# A nanobody against histidinol-phosphatase, change by change

The starting design is a nanobody modelled against a helix-and-loop surface of histidinol-phosphatase from Bacillota. Nothing here is measured: every structure and every effect on binding is a computed prediction.

Target sequence: MLVDGHMHLENGPLTKEYVMEFINEAYKQGFDRIQILDHTHRFKEFEVIYQDVKEASDQQREWLANKKMKFKDTLSSYVRLINEVKAEELPIEVLFGLEVCYVPEYKEEIRRILEPYQFDFLVGAIHSIDGLLYDMPWSKELLWEKYNVDDIYHRYYELIFDLVKSDLFTQLAHPDTIKMFGYYPTYDLKPTYHELAELLVEHHVKGECNTGCYYRYHHPDKGLSKELLDIFKEHHVDIITASDAHKPADVGTCIKDIYKLCQYD

Starting nanobody: QVQLVESGGGLVQAGGSLRLSCAASRSTYILIIMGWYRQAPGKQRELVADISFFGFTDYADSVKGRFTIARDNAKNTAYLQMNSLKPEDTAVYYCNAADSRNMTLLLWGQGTQVTVSS

Predicted complex (target, then binder):
Amino acid sequence: MLVDGHMHLENGPLTKEYVMEFINEAYKQGFDRIQILDHTHRFKEFEVIYQDVKEASDQQREWLANKKMKFKDTLSSYVRLINEVKAEELPIEVLFGLEVCYVPEYKEEIRRILEPYQFDFLVGAIHSIDGLLYDMPWSKELLWEKYNVDDIYHRYYELIFDLVKSDLFTQLAHPDTIKMFGYYPTYDLKPTYHELAELLVEHHVKGECNTGCYYRYHHPDKGLSKELLDIFKEHHVDIITASDAHKPADVGTCIKDIYKLCQYD
Amino acid sequence: QVQLVESGGGLVQAGGSLRLSCAASRSTYILIIMGWYRQAPGKQRELVADISFFGFTDYADSVKGRFTIARDNAKNTAYLQMNSLKPEDTAVYYCNAADSRNMTLLLWGQGTQVTVSS
């Protein structure tokens, strides 16, 4: 079964026509299932969970103040889009969900906002370390070059464990994407990876093998590092392949190169 | 079985006002969205306004600043206040809702005629 478990509508409108571009591209490539989502920072309902991120730097405040991209749509408009698309006869299986920017301090607010909705899946992601984003152009100066890399990695995986234990999510986004800018800890990550794998199994959360670091950010790994992938397979983690596509042309990117490595015999 | 009961349509002169109401007859569920679509003769049905359970609203560009949507969650009722009405607002207005247990199934009211004379 060929799956792309993570792709974003972020760069286009919430319309059936734009969604069909993703679906048709996946069908053309021979995918059996795709999972369509967007960031919580697209939706007005979630603005409250970004308060710490807004306060952490002027760059982040300005990034989130761009109402042409941020907090511009409602979950209602997304639900209406889902209904329009699912009323069509679709050539492949299409699921709709969210990528939730998880912040432990806002866990109960996230739960309250999500409670009245029945999405097909929910992806939890750690994008910030105590309010500071790790994956933006300004992150090198404001986070990585300012703080100890070992401390950043310890905190990142504390947040990841909290996310998995929260039972809010069915899928963990790009678990080792903290590596994307090539900053690595001086300590051994194997014990951390074993604990992550155990938690994913215990809490029934899928782990992503996400190709986005490779083609979007030029990291040498095509997905999970070999070490993390091997540990996930040792523990029988439910692994889902994903492209992190942000436009229709990127659907499925590099998944065919790695999907067999993610299968169990 | 949830039914949507609509009221408040009618004939009004340009520049006038009308208030539409839509009540859910039975709901043991959260109606996560309530709102209105409209359809003029020979036109496709278009979203006019909606409101989430938490009070977040959407409006069509053609009605922004003139129409206001609100809801009373205790009564499972939504209201559309239509001010500064124009002849081009003439249409059948359909109440619409989605419940929390089946987001792929929209509920529709019977429709209410709104006619704006010049």
């Amino acid at each position: 079964m060929l799956v792309d478990g993570h792709m974003h509508l972020e760069n286009g409108p919430l319309t059936k026509e734009y969604v069909m571009e993703f679906i048709n591209e996946a069908y053309k490539q021979g995918f059996d299932r795709i999972q369509i989502l967007d960031h919580t920072h697209r939706f007005k309902e979630f603005e409250v969970i970004y308060q710490d991120v807004k306060e952490a730097s002027d760059q982040q405040r300005e990034w989130l103040a761009n109402k042409k991209m941020k907090f511009k749509d409602t979950l209602s408009s997304y639900v209406r889009l889902i209904n329009e698309v699912k009323a069509e006869e679709l050539p492949i299986e299409v699921l709709f969900g969210l990528e939730v920017c998880y912040v432990p301090e806002y866990k109960e607010e996230i739960r309250r906002i999500l409670e009245p909705y029945q999405f097909d899946f929910l992806v939890g992601a750690i994008h910030s370390i105590d309010g500071l984003l790790y994956d933006m152009p300004w992150s090198k100066e404001l986070l990585w070059e300012k703080y100890n890399v070992d401390d950043i990695y310890h905190r990142y995986y504390e947040l990841i464990f909290d996310l998995v234990k929260s039972d809010l999510f069915t899928q963990l986004a790009h678990p080792d994407t903290i590596k994307m800018f090539g900053y690595y800890p001086t300590y051994d990550l194997k014990p951390t990876y074993h604990e992550l794998a155990e938690l994913l199994v215990e809490h029934h959360v899928k782990g992503e093998c996400n190709t986005g670091c490779y083609y979007r950010y030029h990291h040498p790994d095509k997905g999970l590092s070999k070490e993390l992938l091997d540990i996930f397979k040792e523990h029988h983690v439910d692994i889902i392949t994903a492209s992190d596509a942000h436009k229709p042309a990127d659907v499925g990117t590099c998944i065919k190169d790695i999907y067999k490595l993610c299968q169990y015999d | 079985q949830v039914q949507l009961v609509e009221s408040g349509g009618g004939l009004v002169q340009a520049g006038g006002s009308l208030r539409l109401s839509c009540a859910a007859s039975r709901s043991t569920y959260i109606l996560i969205i309530m709102g209105w679509y409209r359809q003029a003769p020979g036109k496709q049905r278009e979203l006019v306004a909606d409101i989430s359970f938490f009070g977040f609203t959407d409006y069509a560009d053609s009605v922004k600043g003139r129409f206001t949507i609100a809801r009373d969650n205790a009564k499972n009722t939504a209201y559309l206040q239509m001010n500064s009405l124009k002849p081009e607002d003439t249409a059948v207005y359909y109440c619409n809702a989605a419940d929390s247990r089946n987001m792929t199934l929209l509920l529709w009211g019977q429709g209410t005629q709104v006619t704006v004379s010049s």

Residues are numbered sequentially along each chain, without an antibody numbering scheme.

The binder's CDR1 rests I30, I32 and I33 on a patch formed by target S76, V79, P116 and Y117. In CDR2, D50 pairs with target R80, while F54 and F56 reach neighboring helices. CDR3 spans target N83 and the loop from P116 to F119, and framework residues Y37 and L47 also meet R80. Each trial changes the current lead, initially this design.

## Trial 1: M103Q

Binder M103, in CDR3, lies against target V79, Y117, Q118 and F119, with a backbone hydrogen bond to N83. Is glutamine here a help, a hindrance or neither?

Prediction: A hindrance to binding.

The variant has no reliable pose. Glutamine has similar reach, but its polar amide probably suits these largely nonpolar neighbors less well. M103 stays.

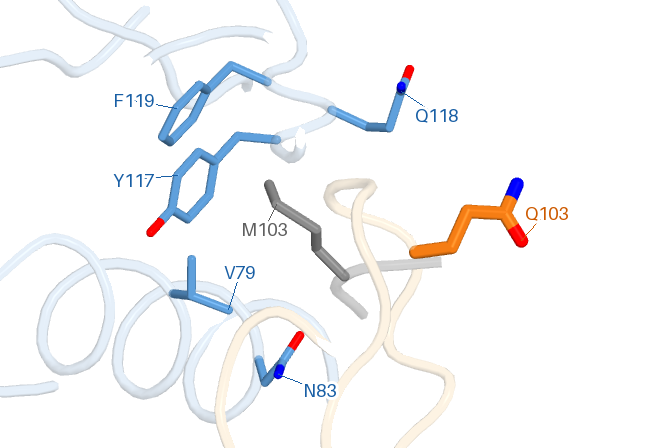
M103Q overlaid on the earlier pose near target V79, N83 and Y117 to F119, with the old side chain gray, the new one orange and target residues blue. Here and below, any dashes link polar atoms that lie close in one sampled model; a bond that most other predictions lack is treated as absent in the text.

## Trial 2: S100L

Binder S100, also in CDR3, sits against target P116. How should S100L rank against the current lead?

Prediction: Far below it.

No dependable pose emerges. Leucine might seem a natural partner for proline, but there may be too little room for it beside the target's loop. Serine is kept.

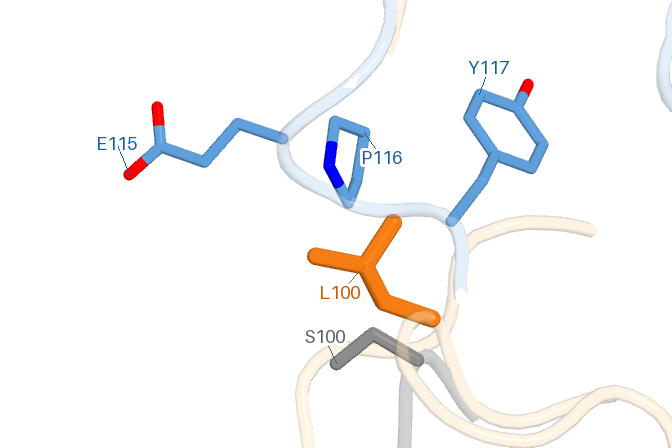
S100L overlaid on the earlier pose, beside target E115, P116 and Y117.

## Trial 3: I32K

In CDR1, binder I32 nestles against target V79, P116 and Y117. What consequence does lysine here have for binding?

Prediction: Binding becomes much weaker.

The model cannot place this variant with confidence. Putting a charge into a hydrophobic patch likely costs lysine its surrounding water for little return. I32 remains.

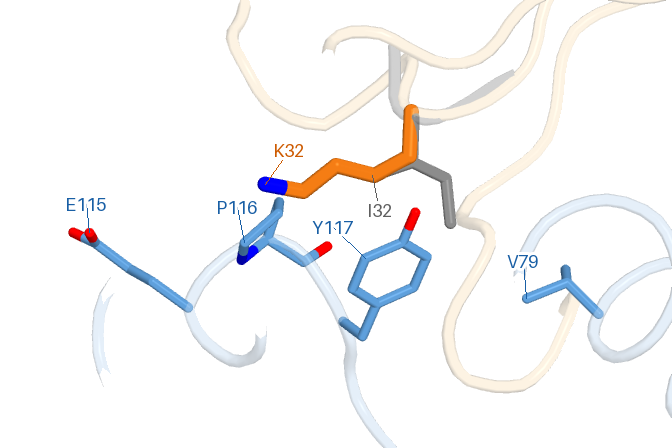
I32K overlaid on the earlier pose, among target V79, E115, P116 and Y117.

## Trial 4: D58G

Binder D58, in CDR2, only grazes target T74 and S77. Does D58G make a better, worse or equivalent binder?

Prediction: A worse binder.

The pose becomes uncertain, which such light contacts hardly explain. Glycine may loosen the backbone, or the negative charge may be useful near target R80. The change is dropped.

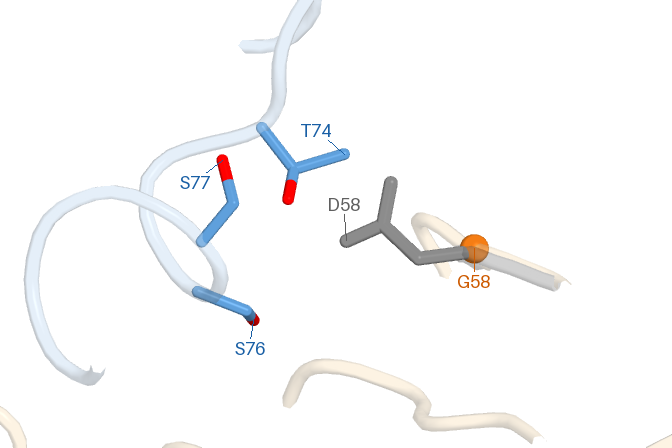
D58G overlaid on the earlier pose, near target T74, S76 and S77.

## Trial 5: T104G

Binder T104, in CDR3, touches target K86 and hydrogen bonds to N83 through its backbone. After T104G, does the nanobody bind more or less tightly?

Prediction: Less tightly, it seems.

There is no trustworthy pose to inspect. Glycine could still make the backbone bond, so the cost may lie in lost side-chain contact or a floppier loop. T104 stays.

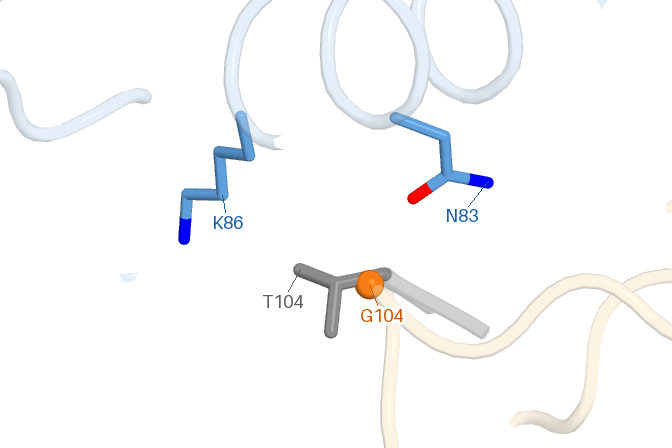
T104G with target N83 and K86.

## Trial 6: F56W

Binder F56, in CDR2, leans on K44 and E45 in a target helix. What is the verdict on tryptophan: help, hindrance or neither?

Prediction: It hinders binding.

This variant finds no convincing placement. An aromatic ring can lie along the carbon stretches of lysine and glutamate, but the larger indole may fit them poorly. Phenylalanine is retained.

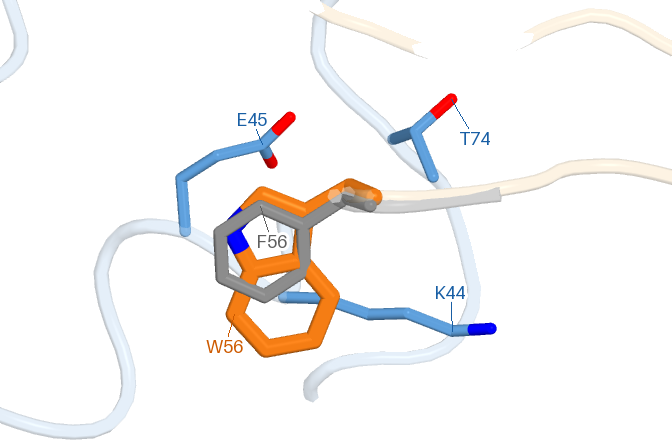
F56W with target K44, E45 and T74.

## Trial 7: D50N

Binder D50, in CDR2, lies against target R80 and forms a salt bridge with it. Where should D50N rank relative to the current lead?

Prediction: Far lower.

The pose is no longer well defined. Asparagine keeps nearly the same shape but has no charge, which suggests that the ionic pairing with R80 is what matters. D50 stays.

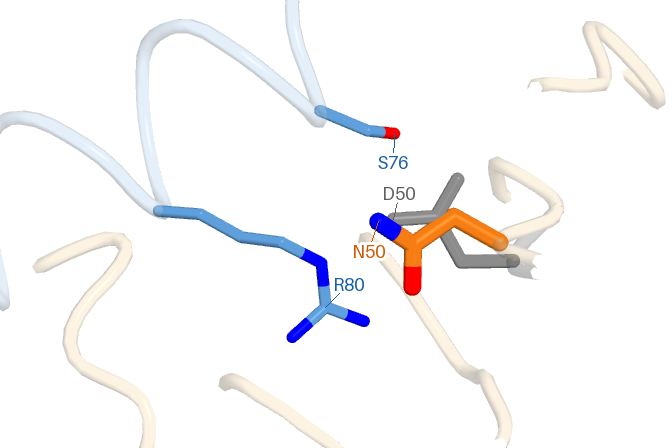
D50N overlaid on the earlier pose, next to target S76 and R80.

## Trial 8: F54H

Binder F54, in CDR2, rests on target R112, I113 and P116, where a helix gives way to a loop. What does histidine here do to binding?

Prediction: Binding becomes stronger.

H54 still lies against R112 and I113, and adds hydrogen bonds to R112 and to the backbone of I113. Helix ends expose polar backbone groups, so a compact ring that can bond with them plausibly suits this spot. The F54H variant becomes the current lead.

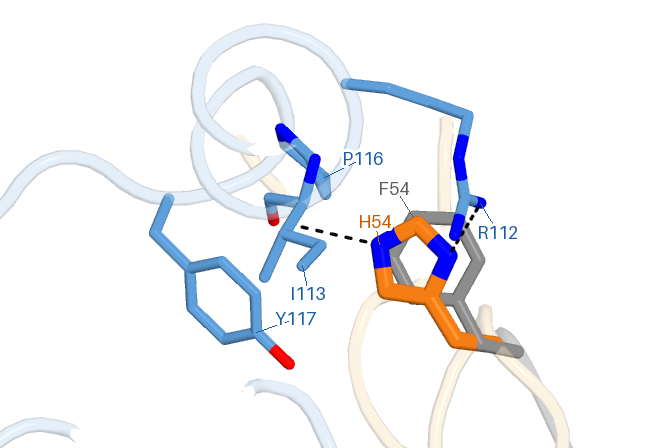
F54H with target R112, I113, P116 and Y117.

## Trial 9: M103L

Binder M103 contacts target V79 and Y117 to F119, and its backbone bonds to N83. With leucine in its place, is the binder better, worse or equivalent?

Prediction: Much worse.

No credible pose results. Leucine is hydrophobic too, so that property alone seems insufficient. Its shorter, branched shape may be unable to follow the surface as methionine does. The lead keeps M103.

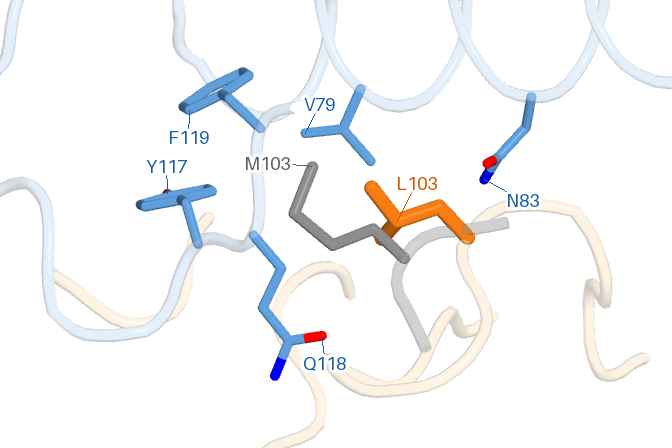
M103L with target V79, N83, Y117, Q118 and F119.

## Trial 10: H54Y

Binder H54 both touches and hydrogen bonds to target R112 and I113. After H54Y, is the target held more or less tightly?

Prediction: Far less tightly, it seems.

The complex cannot be modelled confidently. Tyrosine can hydrogen bond, but its hydroxyl sits at the far end of a larger ring and may overshoot histidine's partners. H54 is carried forward.

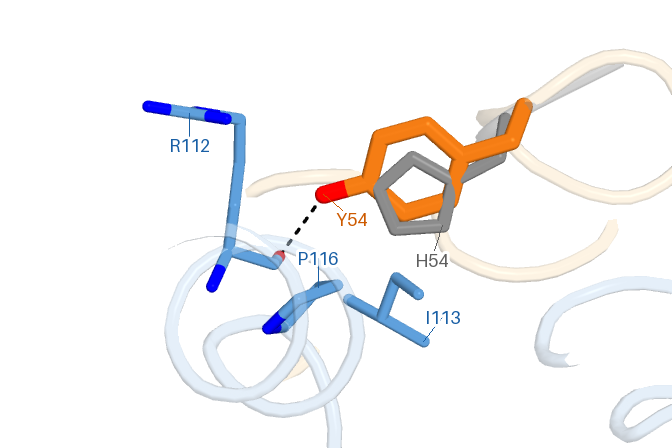
H54Y with target R112, I113 and P116.

## Trial 11: L106S

Binder L106, late in CDR3, lies against target N83. Is serine here a help, a hindrance or neither?

Prediction: A large help to binding.

S106 makes no lasting contact with the target. Instead, its neighbor L105 now settles against target R80 and N83 and forms a backbone hydrogen bond to N83, while binder I32 loses touch with V79. The gain appears indirect: removing the bulky leucine may let CDR3 sit in a better arrangement. L106S joins F54H in the current lead.

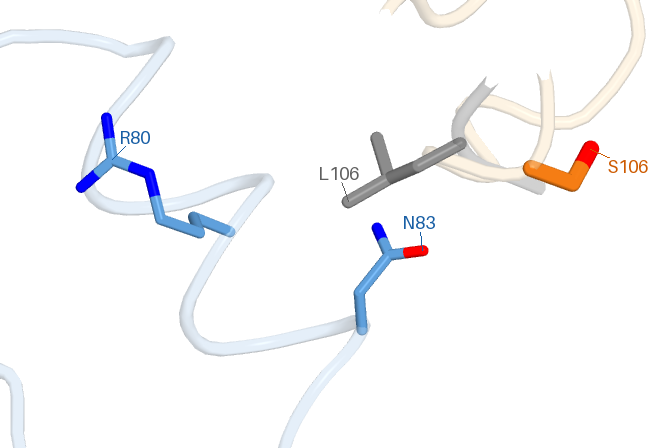
L106S with target R80 and N83.

## Trial 12: M103N

In this lead, binder M103 still rests on target V79 and Y117 to F119, with its backbone bond to N83. How should M103N rank?

Prediction: Below the current lead.

N103 keeps the N83 bond, touches Y117 and Q118, and hydrogen bonds to the backbone of P116 and Q118. Binder S100 gains a backbone bond to Q118 too. However, position 103 no longer reaches V79 or F119, and a contact that binder H54 makes with P116 in this lead disappears.

The added hydrogen bonds apparently do not repay the lost packing. Together with glutamine and leucine, this points to a need for a long, unbranched, nonpolar side chain. M103 stays.

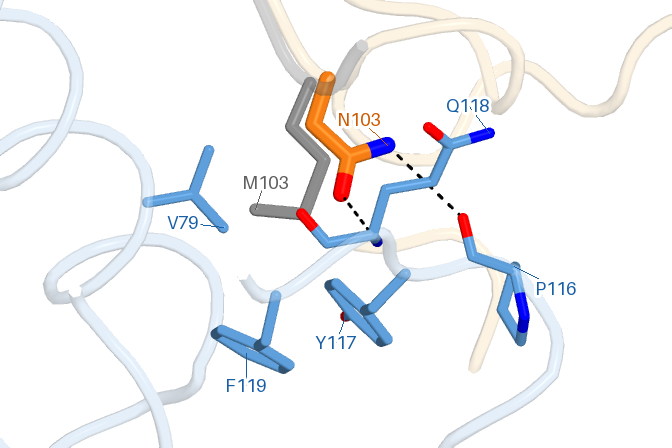
M103N with target V79 and P116 to F119.

## Trial 13: R101Q

Binder R101, in CDR3, just brushes target Q118. What consequence does R101Q have for binding?

Prediction: Essentially none.

Q101 is in equally faint contact with Q118. At the rim of the interface, the positive charge seems to matter little. The current lead keeps R101.

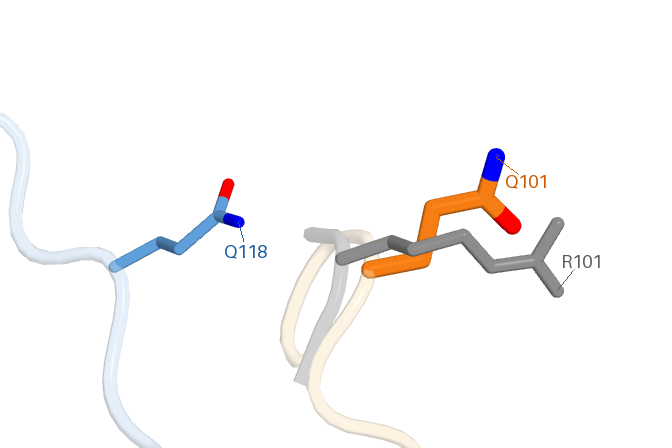
R101Q beside target Q118.

## Trial 14: L105Q

Binder L105, in CDR3, presses on target R80 and N83 and bonds to N83 through its backbone. Does L105Q give a better, worse or equivalent binder?

Prediction: A much worse binder.

Q105 has no sustained contact with the target, and binder T104 lies against N83 instead. Leucine probably covers the carbon portions of R80 and N83 and holds its own backbone in bonding position, whereas glutamine may prefer water. L105 is kept.

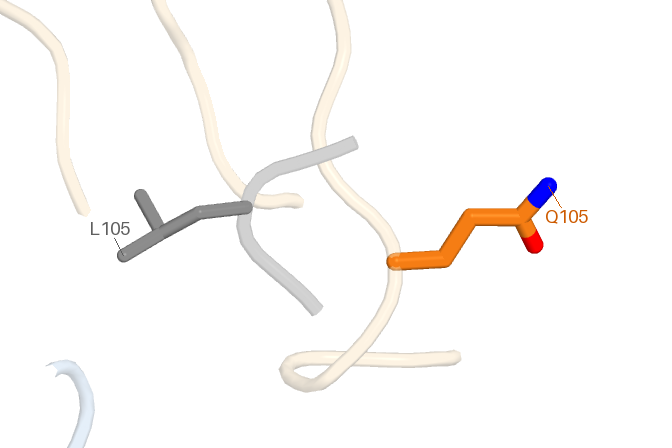
L105Q with the earlier binder overlaid on the new pose, where no target residue is near enough to be drawn.

## The final design

The best design carries F54H and L106S. It is predicted to bind far better than the start, with a confidently modelled interface.

Final nanobody: QVQLVESGGGLVQAGGSLRLSCAASRSTYILIIMGWYRQAPGKQRELVADISFHGFTDYADSVKGRFTIARDNAKNTAYLQMNSLKPEDTAVYYCNAADSRNMTLSLWGQGTQVTVSS

In this model, binder D58 hydrogen bonds to target T74 and joins D50 in salt bridging R80. H54 also bonds to the backbone of target R112.

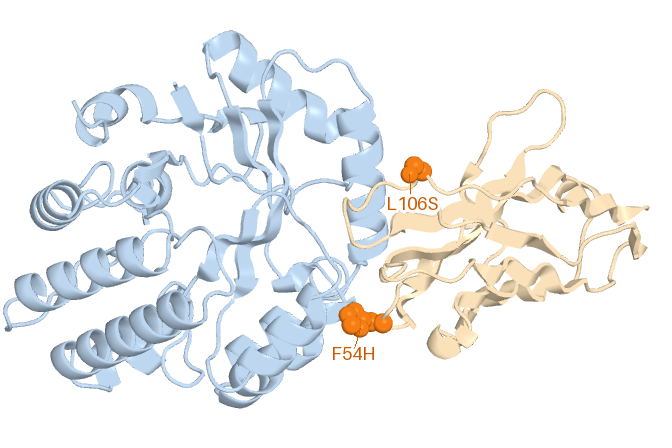
The whole final complex, with the target pale blue, the binder pale orange and the side chains that differ from the start as orange spheres.

## What this target wants

The predictions favor negative charge facing target R80, supplied by binder D50 and supported by D58. They favor nonpolar cover across target V79 and P116 to F119, notably from binder I32 and the flexible M103, with I30 and I33 present but untested. Binder L105 supplies packing on target R80 and N83, and the backbones of M103 and L105 bond to N83.

Elsewhere, size seems decisive. Among the residues tried, the models prefer histidine at binder position 54, against target R112 and I113, phenylalanine at 56, against K44 and E45, and small serines at 100 and 106. Position 101 tolerates glutamine.

The predictions argue against neutralizing D50, putting lysine at 32, placing amides at 103 or 105, or using leucine at 103. They also disfavor larger side chains at 54, 56 and 100, and glycine at 58 or 104.